The target was a PAS domain S-box protein from Pseudomonadota, possibly a single domain of the full protein.

Target sequence: MSKIEDNPAEVTSDDILRCMPEALIFADLEGIIRLWNPGAESVFGFTAAESIGQSLDLIIPERLRKAHWEGFQKAINRGGTVPGRGSLVTRSLHKSGEQRYVDMSFAMVKNQTGEIIGSMAVARDATARYLEEKNIRKQLSELTQNSAK

The binder was an 83-residue helical minibinder, starting from this sequence: MTKEELLEIADSAPETKEEKKAQLKASLELIKKFGSEMSGDEFFMVYYAGAIGASDEDDDEEDEETERNWKELEKAIKKIAEQ

The two are predicted to dock like this:
Amino acid sequence: MSKIEDNPAEVTSDDILRCMPEALIFADLEGIIRLWNPGAESVFGFTAAESIGQSLDLIIPERLRKAHWEGFQKAINRGGTVPGRGSLVTRSLHKSGEQRYVDMSFAMVKNQTGEIIGSMAVARDATARYLEEKNIRKQLSELTQNSAK
Amino acid sequence: MTKEELLEIADSAPETKEEKKAQLKASLELIKKFGSEMSGDEFFMVYYAGAIGASDEDDDEEDEETERNWKELEKAIKKIAEQ
Repeated sequence: MSKIEDNPAEVTSDDILRCMPEALIFADLEGIIRLWNPGAESVFGFTAAESIGQSLDLIIPERLRKAHWEGFQKAINRGGTVPGRGSLVTRSLHKSGEQRYVDMSFAMVKNQTGEIIGSMAVARDATARYLEEKNIRKQLSELTQNSAK
Repeated sequence: MTKEELLEIADSAPETKEEKKAQLKASLELIKKFGSEMSGDEFFMVYYAGAIGASDEDDDEEDEETERNWKELEKAIKKIAEQ
């Protein structure tokens, strides 16, 4: 049976990962980056060549690293993940040296035998949105305090 | 406060000590009230938010309230992890 080239629009998982606008990162149980899609290059500024093989410390502010790794280990020990929890806006490092805010969703990754083999994160740059929302909340808080007088 | 109001506070990137204190308190309350129901993903995010709130970028000052709340958060998390 000859191979038919009648599916020119066939897509692979790699095609989706390459084209998705959000960052997708996978780190193994030691926290070493093993997957870093073009979205991650855009969000964090580091290329895949610069990131793969490096610790997630690459994008974690130094003051948060201890807590990140403790939380990571405890989440692994608690076992399993439940899809559907929203996201967390947090600071991250960018190659430029500028602080960035990212909106990040996190999940543990299991292999075919059900063992946790690492974690994945989907992230997007939220710096402009977060700062604007924060400014709006500050203005509302000041108006409420003034109104109470 | 509702769980959603607490999550909104915890899901932030604080820049001031007051914002950090609020984030840590929100994470602590979330763990105390809802921790037994949390998935590993939510647990990680809430714990990490608490750590952001407990972090001190200013070495000149220690905050006893923050330290107590952080230790209380760690204790609450340990209790839940034993379940």

The site on the target took in a helical stretch from R63 to R78, the loop from G79 to S87, strand residues including L88 to R91 and F106 to M108, and a helix carrying Y130 to R137. All structures and effects on binding described here were computed, and none was measured. Replacements always refer to the binder, and target residues are identified as such.

The first mutant carried F43L, in helix 3. The starting design had no reliable placement on the target, so what F43 touched was unknown. The replacement was predicted to impair binding. Leucine kept the position hydrophobic while removing the aromatic ring, but the mutant could not be placed reliably either, and no contact explained the result.

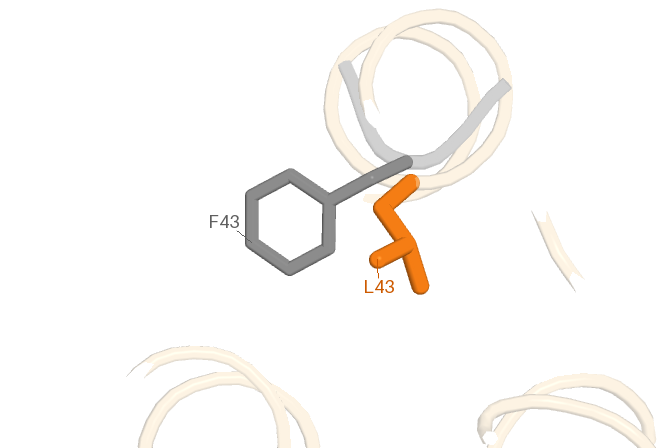
F43L, with the old binder laid onto the new pose, the old side chain gray and the new one orange; target residues, blue in the close-ups, are too distant to be drawn here. Each close-up shows one of several predicted models, with close polar atoms joined by dashes; a bond that most other predictions lack is treated as absent in the text.

D41N and F44I neutralized an acid and exchanged a ring for a branched side chain in helix 3, where neither old residue had known partners. Predicted affinity decreased relative to the starting design. The pose remained uncertain, and the effects of the two replacements could not be separated.

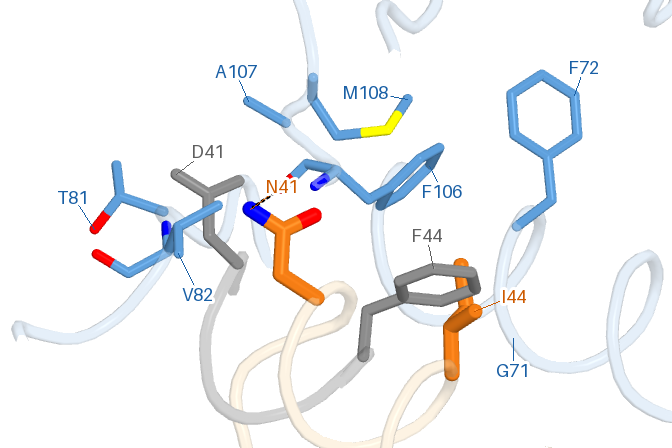
F44I and D41N, with target residues including G71, F72, V82, F106 and M108.

L7I in helix 1 was paired with S39D in the loop before helix 3, both at positions without assignable contacts. The pair was predicted to destabilize the complex, and gave no dependable pose. Isoleucine suits helices less well than leucine, and aspartate added charge to an already acidic binder; either might have contributed.

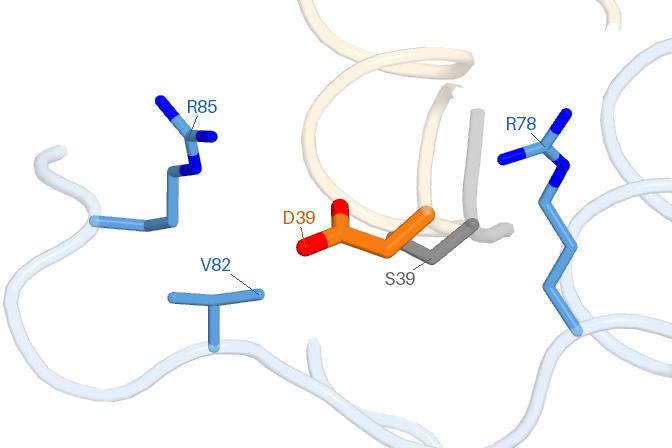
S39D, with the old binder overlaid on the new pose and target R78, V82 and R85 drawn.

E42I replaced a helix 3 glutamate, whose partners were undetermined, with a hydrophobic residue. Binding was predicted to be impaired, and the starting design remained the best design so far. No trustworthy contacts emerged. Losing a soluble, helix-favoring residue was one possible cost.

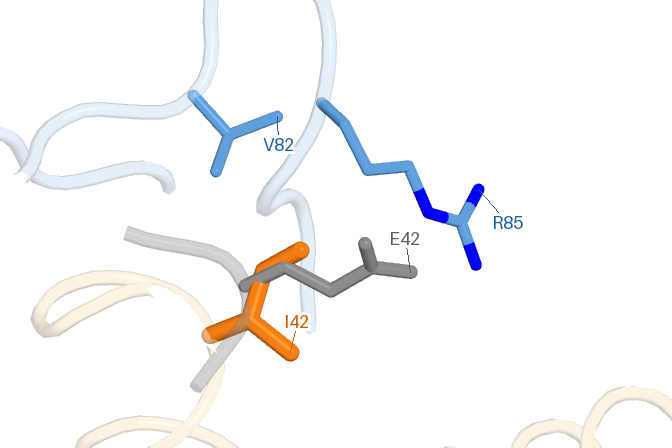
E42I, shown with target V82 and R85.

G40Q and I52V added a side chain early in helix 3 and shortened one farther along. Neither original residue could be located against the target. Predicted affinity fell. With the mutant's placement also unresolved, there was no telling whether the added bulk or the lost methyl group mattered.

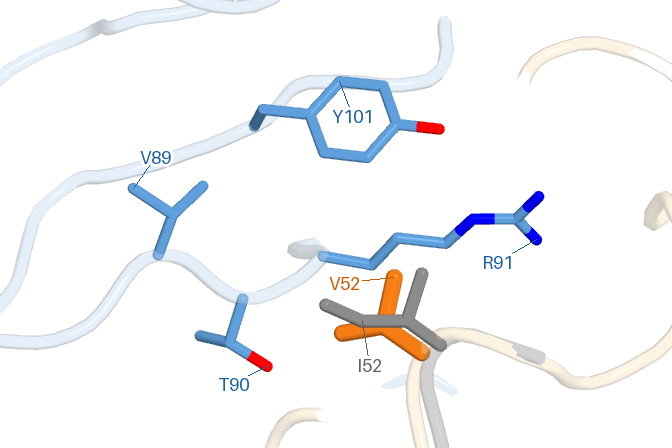
I52V, with the old binder superposed on the new pose, alongside target V89, T90, R91 and Y101.

E19W in helix 2 and E42Q in helix 3 removed two negative charges that had no established partners. This mutant was predicted to destabilize the complex, and its orientation stayed unclear. As with E42I, the loss of E42 accompanied a poorer prediction, although here the bulky tryptophan could equally have been responsible.

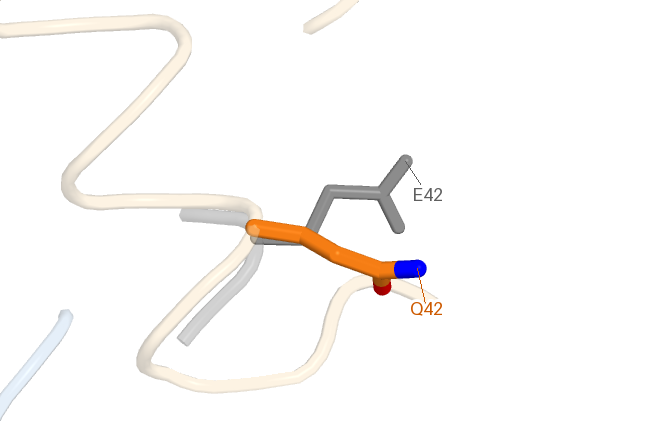
E42Q, with the old binder laid onto the new pose and no target residue near enough to draw.

M45N and Y48N put small polar amides in place of two large helix 3 side chains, whose contacts were unknown. Together they were predicted to impair binding. No credible interface was available to inspect, but the changes removed nonpolar surface and may also have weakened the helix, since asparagine is a poor helix former.

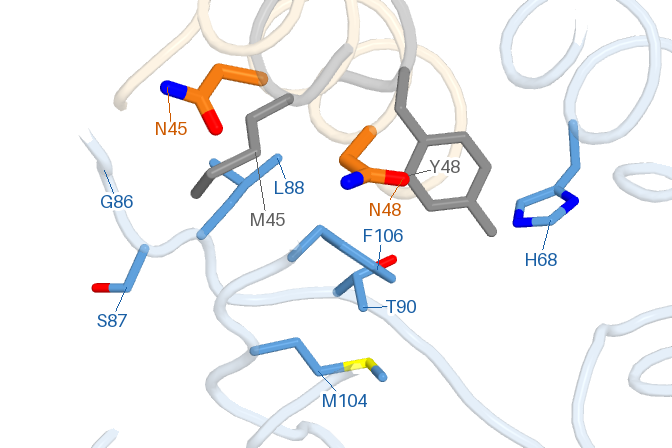
Y48N and M45N, with target residues including H68, G86, S87, L88 and F106.

E19Q removed a charge from helix 2, while S39V removed a hydroxyl from the following loop. What either old residue touched was unsettled. Predicted affinity decreased, with no firm pose to explain why. A serine just ahead of a helix can cap it and valine cannot, which offered one tentative reason.

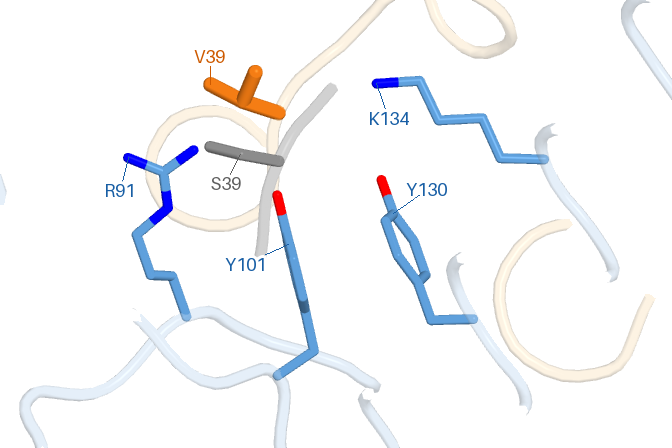
S39V, with the old binder overlaid on the new pose and target R91, Y101, Y130 and K134 drawn.

F44M and Y48R exchanged two aromatic residues of helix 3, neither with defined contacts, for flexible side chains, one positively charged. The complex was predicted to be destabilized. Its geometry was still doubtful, but each mutant so far that had removed either ring had fared worse, suggesting that the rings were useful without isolating either.

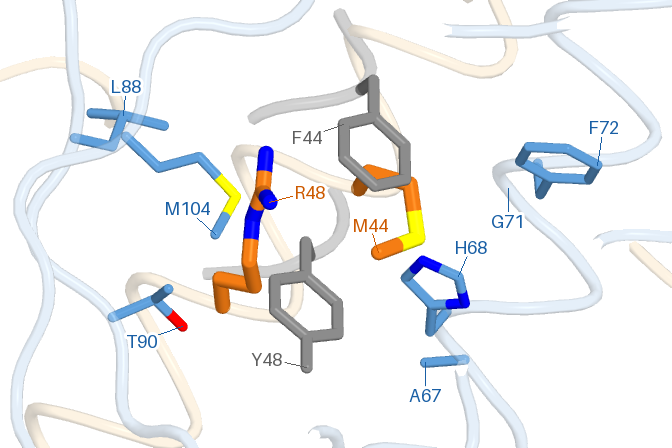
Y48R and F44M, with target residues including A67, H68, G71, F72 and L88.

E15Q, in the loop after helix 1, came with F43Y in helix 3. The partners of E15 and F43 were unknown. These replacements were predicted to impair binding. Both roughly preserved shape, one removing a charge and the other adding a hydroxyl, and the uncertain model offered no explanation.

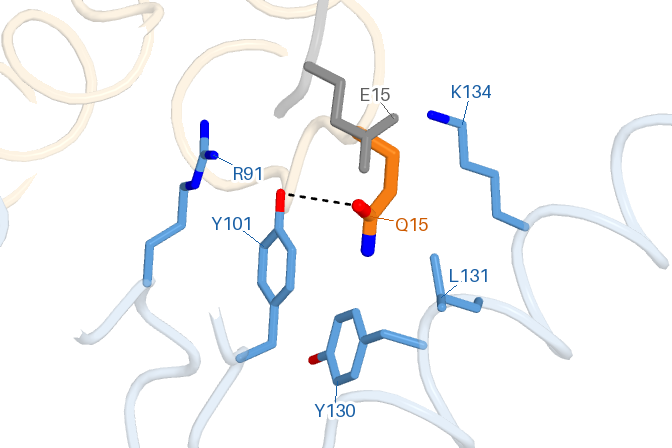
E15Q, shown with target R91, Y101, Y130, L131 and K134.

A13D and E57Q added an acid to one loop and removed one from another, at positions with no assigned contacts. Predicted affinity dropped, and the binder again lacked a convincing placement. Net charge was unchanged, so the location of the charge or the conformation of the loops may have mattered.

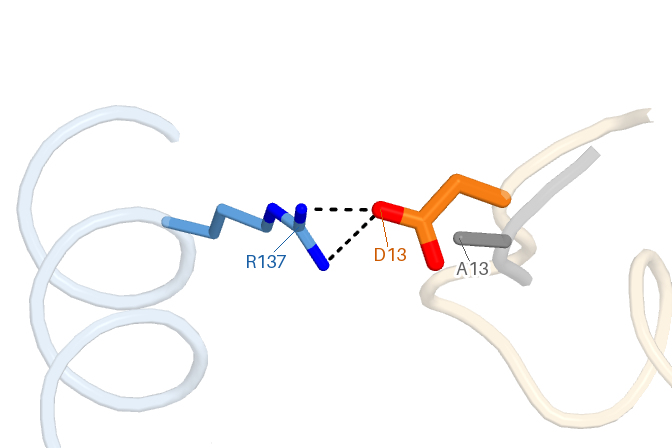
A13D, with the old binder superposed on the new pose, alongside target R137.

E42N and A51D both altered helix 3, where the old residues' contacts remained undefined. The combination was predicted to destabilize the complex. No new contacts could be trusted. Both replacements lowered helix propensity, a plausible cost, and this was another unfavorable mutant lacking E42.

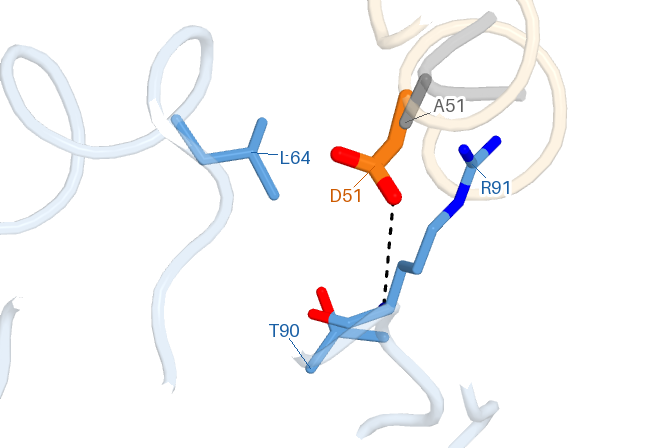
A51D, with the old binder laid onto the new pose and target L64, T90 and R91 drawn.

A13P in the first loop and G35A in helix 2 each restricted the backbone at a position without known target partners. Predicted affinity decreased, leaving the starting design in place. The pose was again ambiguous; either restriction might have disfavored a useful conformation.

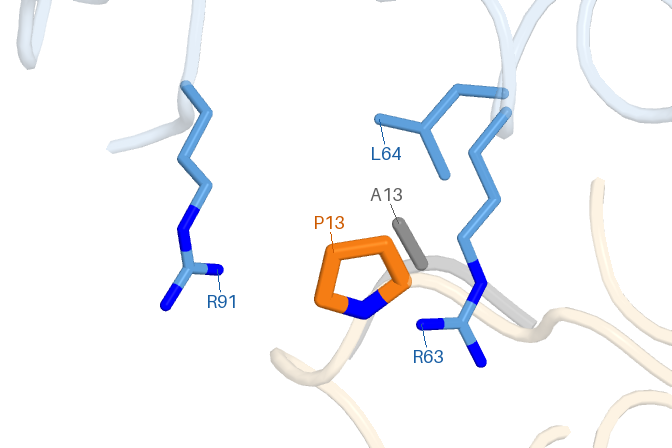
A13P, with the old binder overlaid on the new pose, alongside target R63, L64 and R91.

E15Y in the first loop and D41L in helix 3 replaced two acids, neither with assignable contacts. The pair was predicted to improve binding greatly, and this mutant became the best design so far. The binder now had a well-defined pose. Its Y15 lay against Y130, E133, K134 and R137 on a target helix, while L41 nestled against target V82, P83 and F106.

Leucine probably suited that nonpolar patch because it could be buried without the cost of stripping water from a carboxylate. Tyrosine offered a broad ring to the target's own tyrosine and to the aliphatic stems of the charged residues nearby. The earlier mutants containing D41N and E15Q hinted that removing charge was not enough, though each had carried a second replacement. Neither Y15 nor L41 could be credited alone, and both were carried forward.

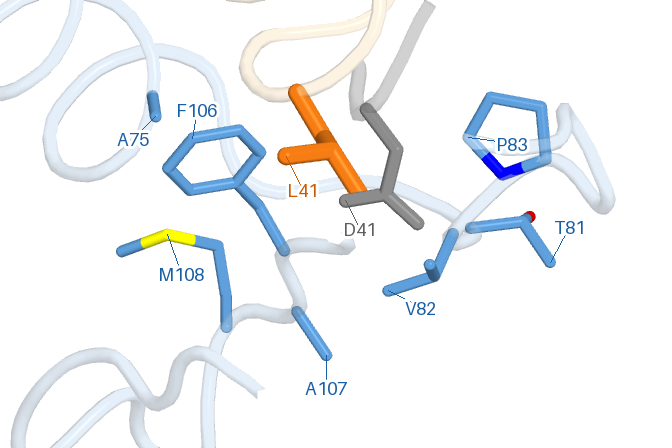
D41L, with target residues including T81, V82, P83, F106 and M108.

D11F was made on that design, in helix 1, where D11 formed a salt bridge with target R85. Predicted affinity increased, and F11 was kept in the best design so far. The ring still contacted target R85 and also reached V82 and L88. Covering these hydrophobic side chains while resting against the arginine likely outweighed the lost salt bridge, since ion pairs at a surface compete with water and often contribute little. As a single replacement, D11F could be credited with the gain.

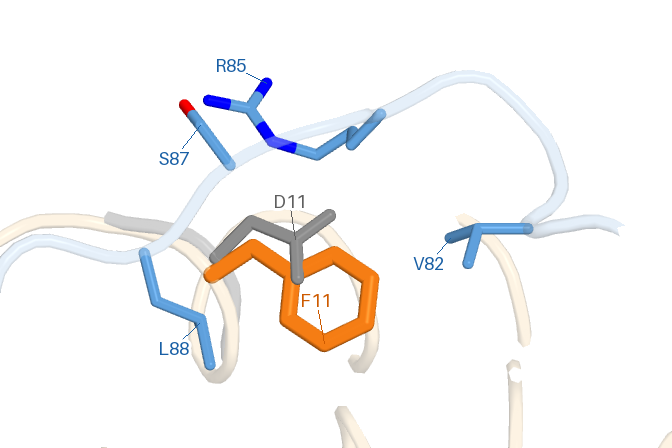
D11F, shown with target V82, R85, S87 and L88.

F43L in helix 3 and I77F in helix 4 were then added to the design carrying F11, Y15 and L41. F43 had rested against target K74, whereas I77 had made no consistent contact with the target. The mutant was predicted to stabilize the complex, and both replacements were retained. L43 touched target K74 and R78, and F77 lay along target E70, G71 and K74. Other contacts appeared as well: binder L41 with target M108, binder W70 with target A67, and binder I80 with target K74.

A glycine leaves a shallow hollow on a helix, so the ring of F77 may have fitted over target G71 and drawn helix 4 closer. F43L alone had been predicted to impair binding, but in a design with no settled pose. Here it could have been helpful, neutral or a cost that I77F outweighed.

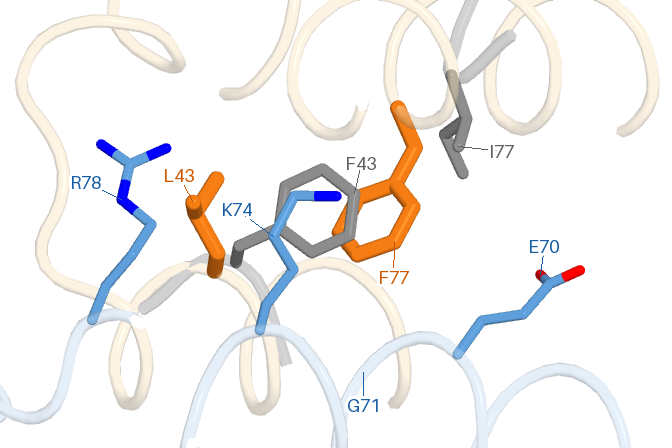
F43L and I77F, shown with target E70, G71, K74 and R78.

This mutant was the best overall, carrying D11F, E15Y, D41L, F43L and I77F. Its predicted affinity was far higher than that of the starting design, and its interface was modelled with confidence.

Final sequence: MTKEELLEIAFSAPYTKEEKKAQLKASLELIKKFGSEMSGLELFMVYYAGAIGASDEDDDEEDEETERNWKELEKAFKKIAEQ

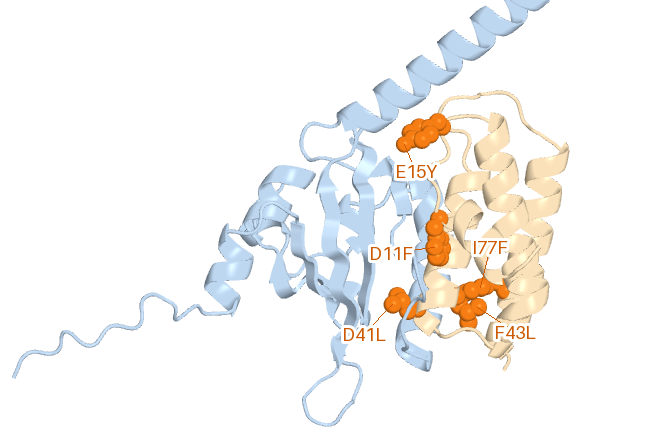
The whole final complex, with the target pale blue, the binder pale orange and the side chains that differ from the start as orange spheres.

Overall, the predictions favored a binder with a hydrophobic face on helix 3. An aliphatic L41 met target V82, F106 and M108, beside backbone hydrogen bonds from binder G40 and L41 to target G79. Binder F44, M45, Y48 and I52 extended that face across a target surface including H68, L88, T90 and F106. Around it, the favored designs had aromatic rings: F11 over target V82, R85 and L88, Y15 against the target's Y130 helix, and F77 by target G71, with binder L43 sharing target K74. Only F11 had its benefit tested alone.

Polar residues completed the modelled interface, with salt bridges from binder E8, E19, E57 and E74 to target R85, R137, R91 and K66, respectively, and a hydrogen bond from binder Y47 to target E70. The predictions favored keeping such partners while avoiding acids at binder positions 11, 15 and 41. More tentatively, because the evidence came from mostly paired replacements in uncertain poses, they argued against removing the rings at binder positions 44 and 48, making 45 or 51 polar, or replacing E19, S39 or E42.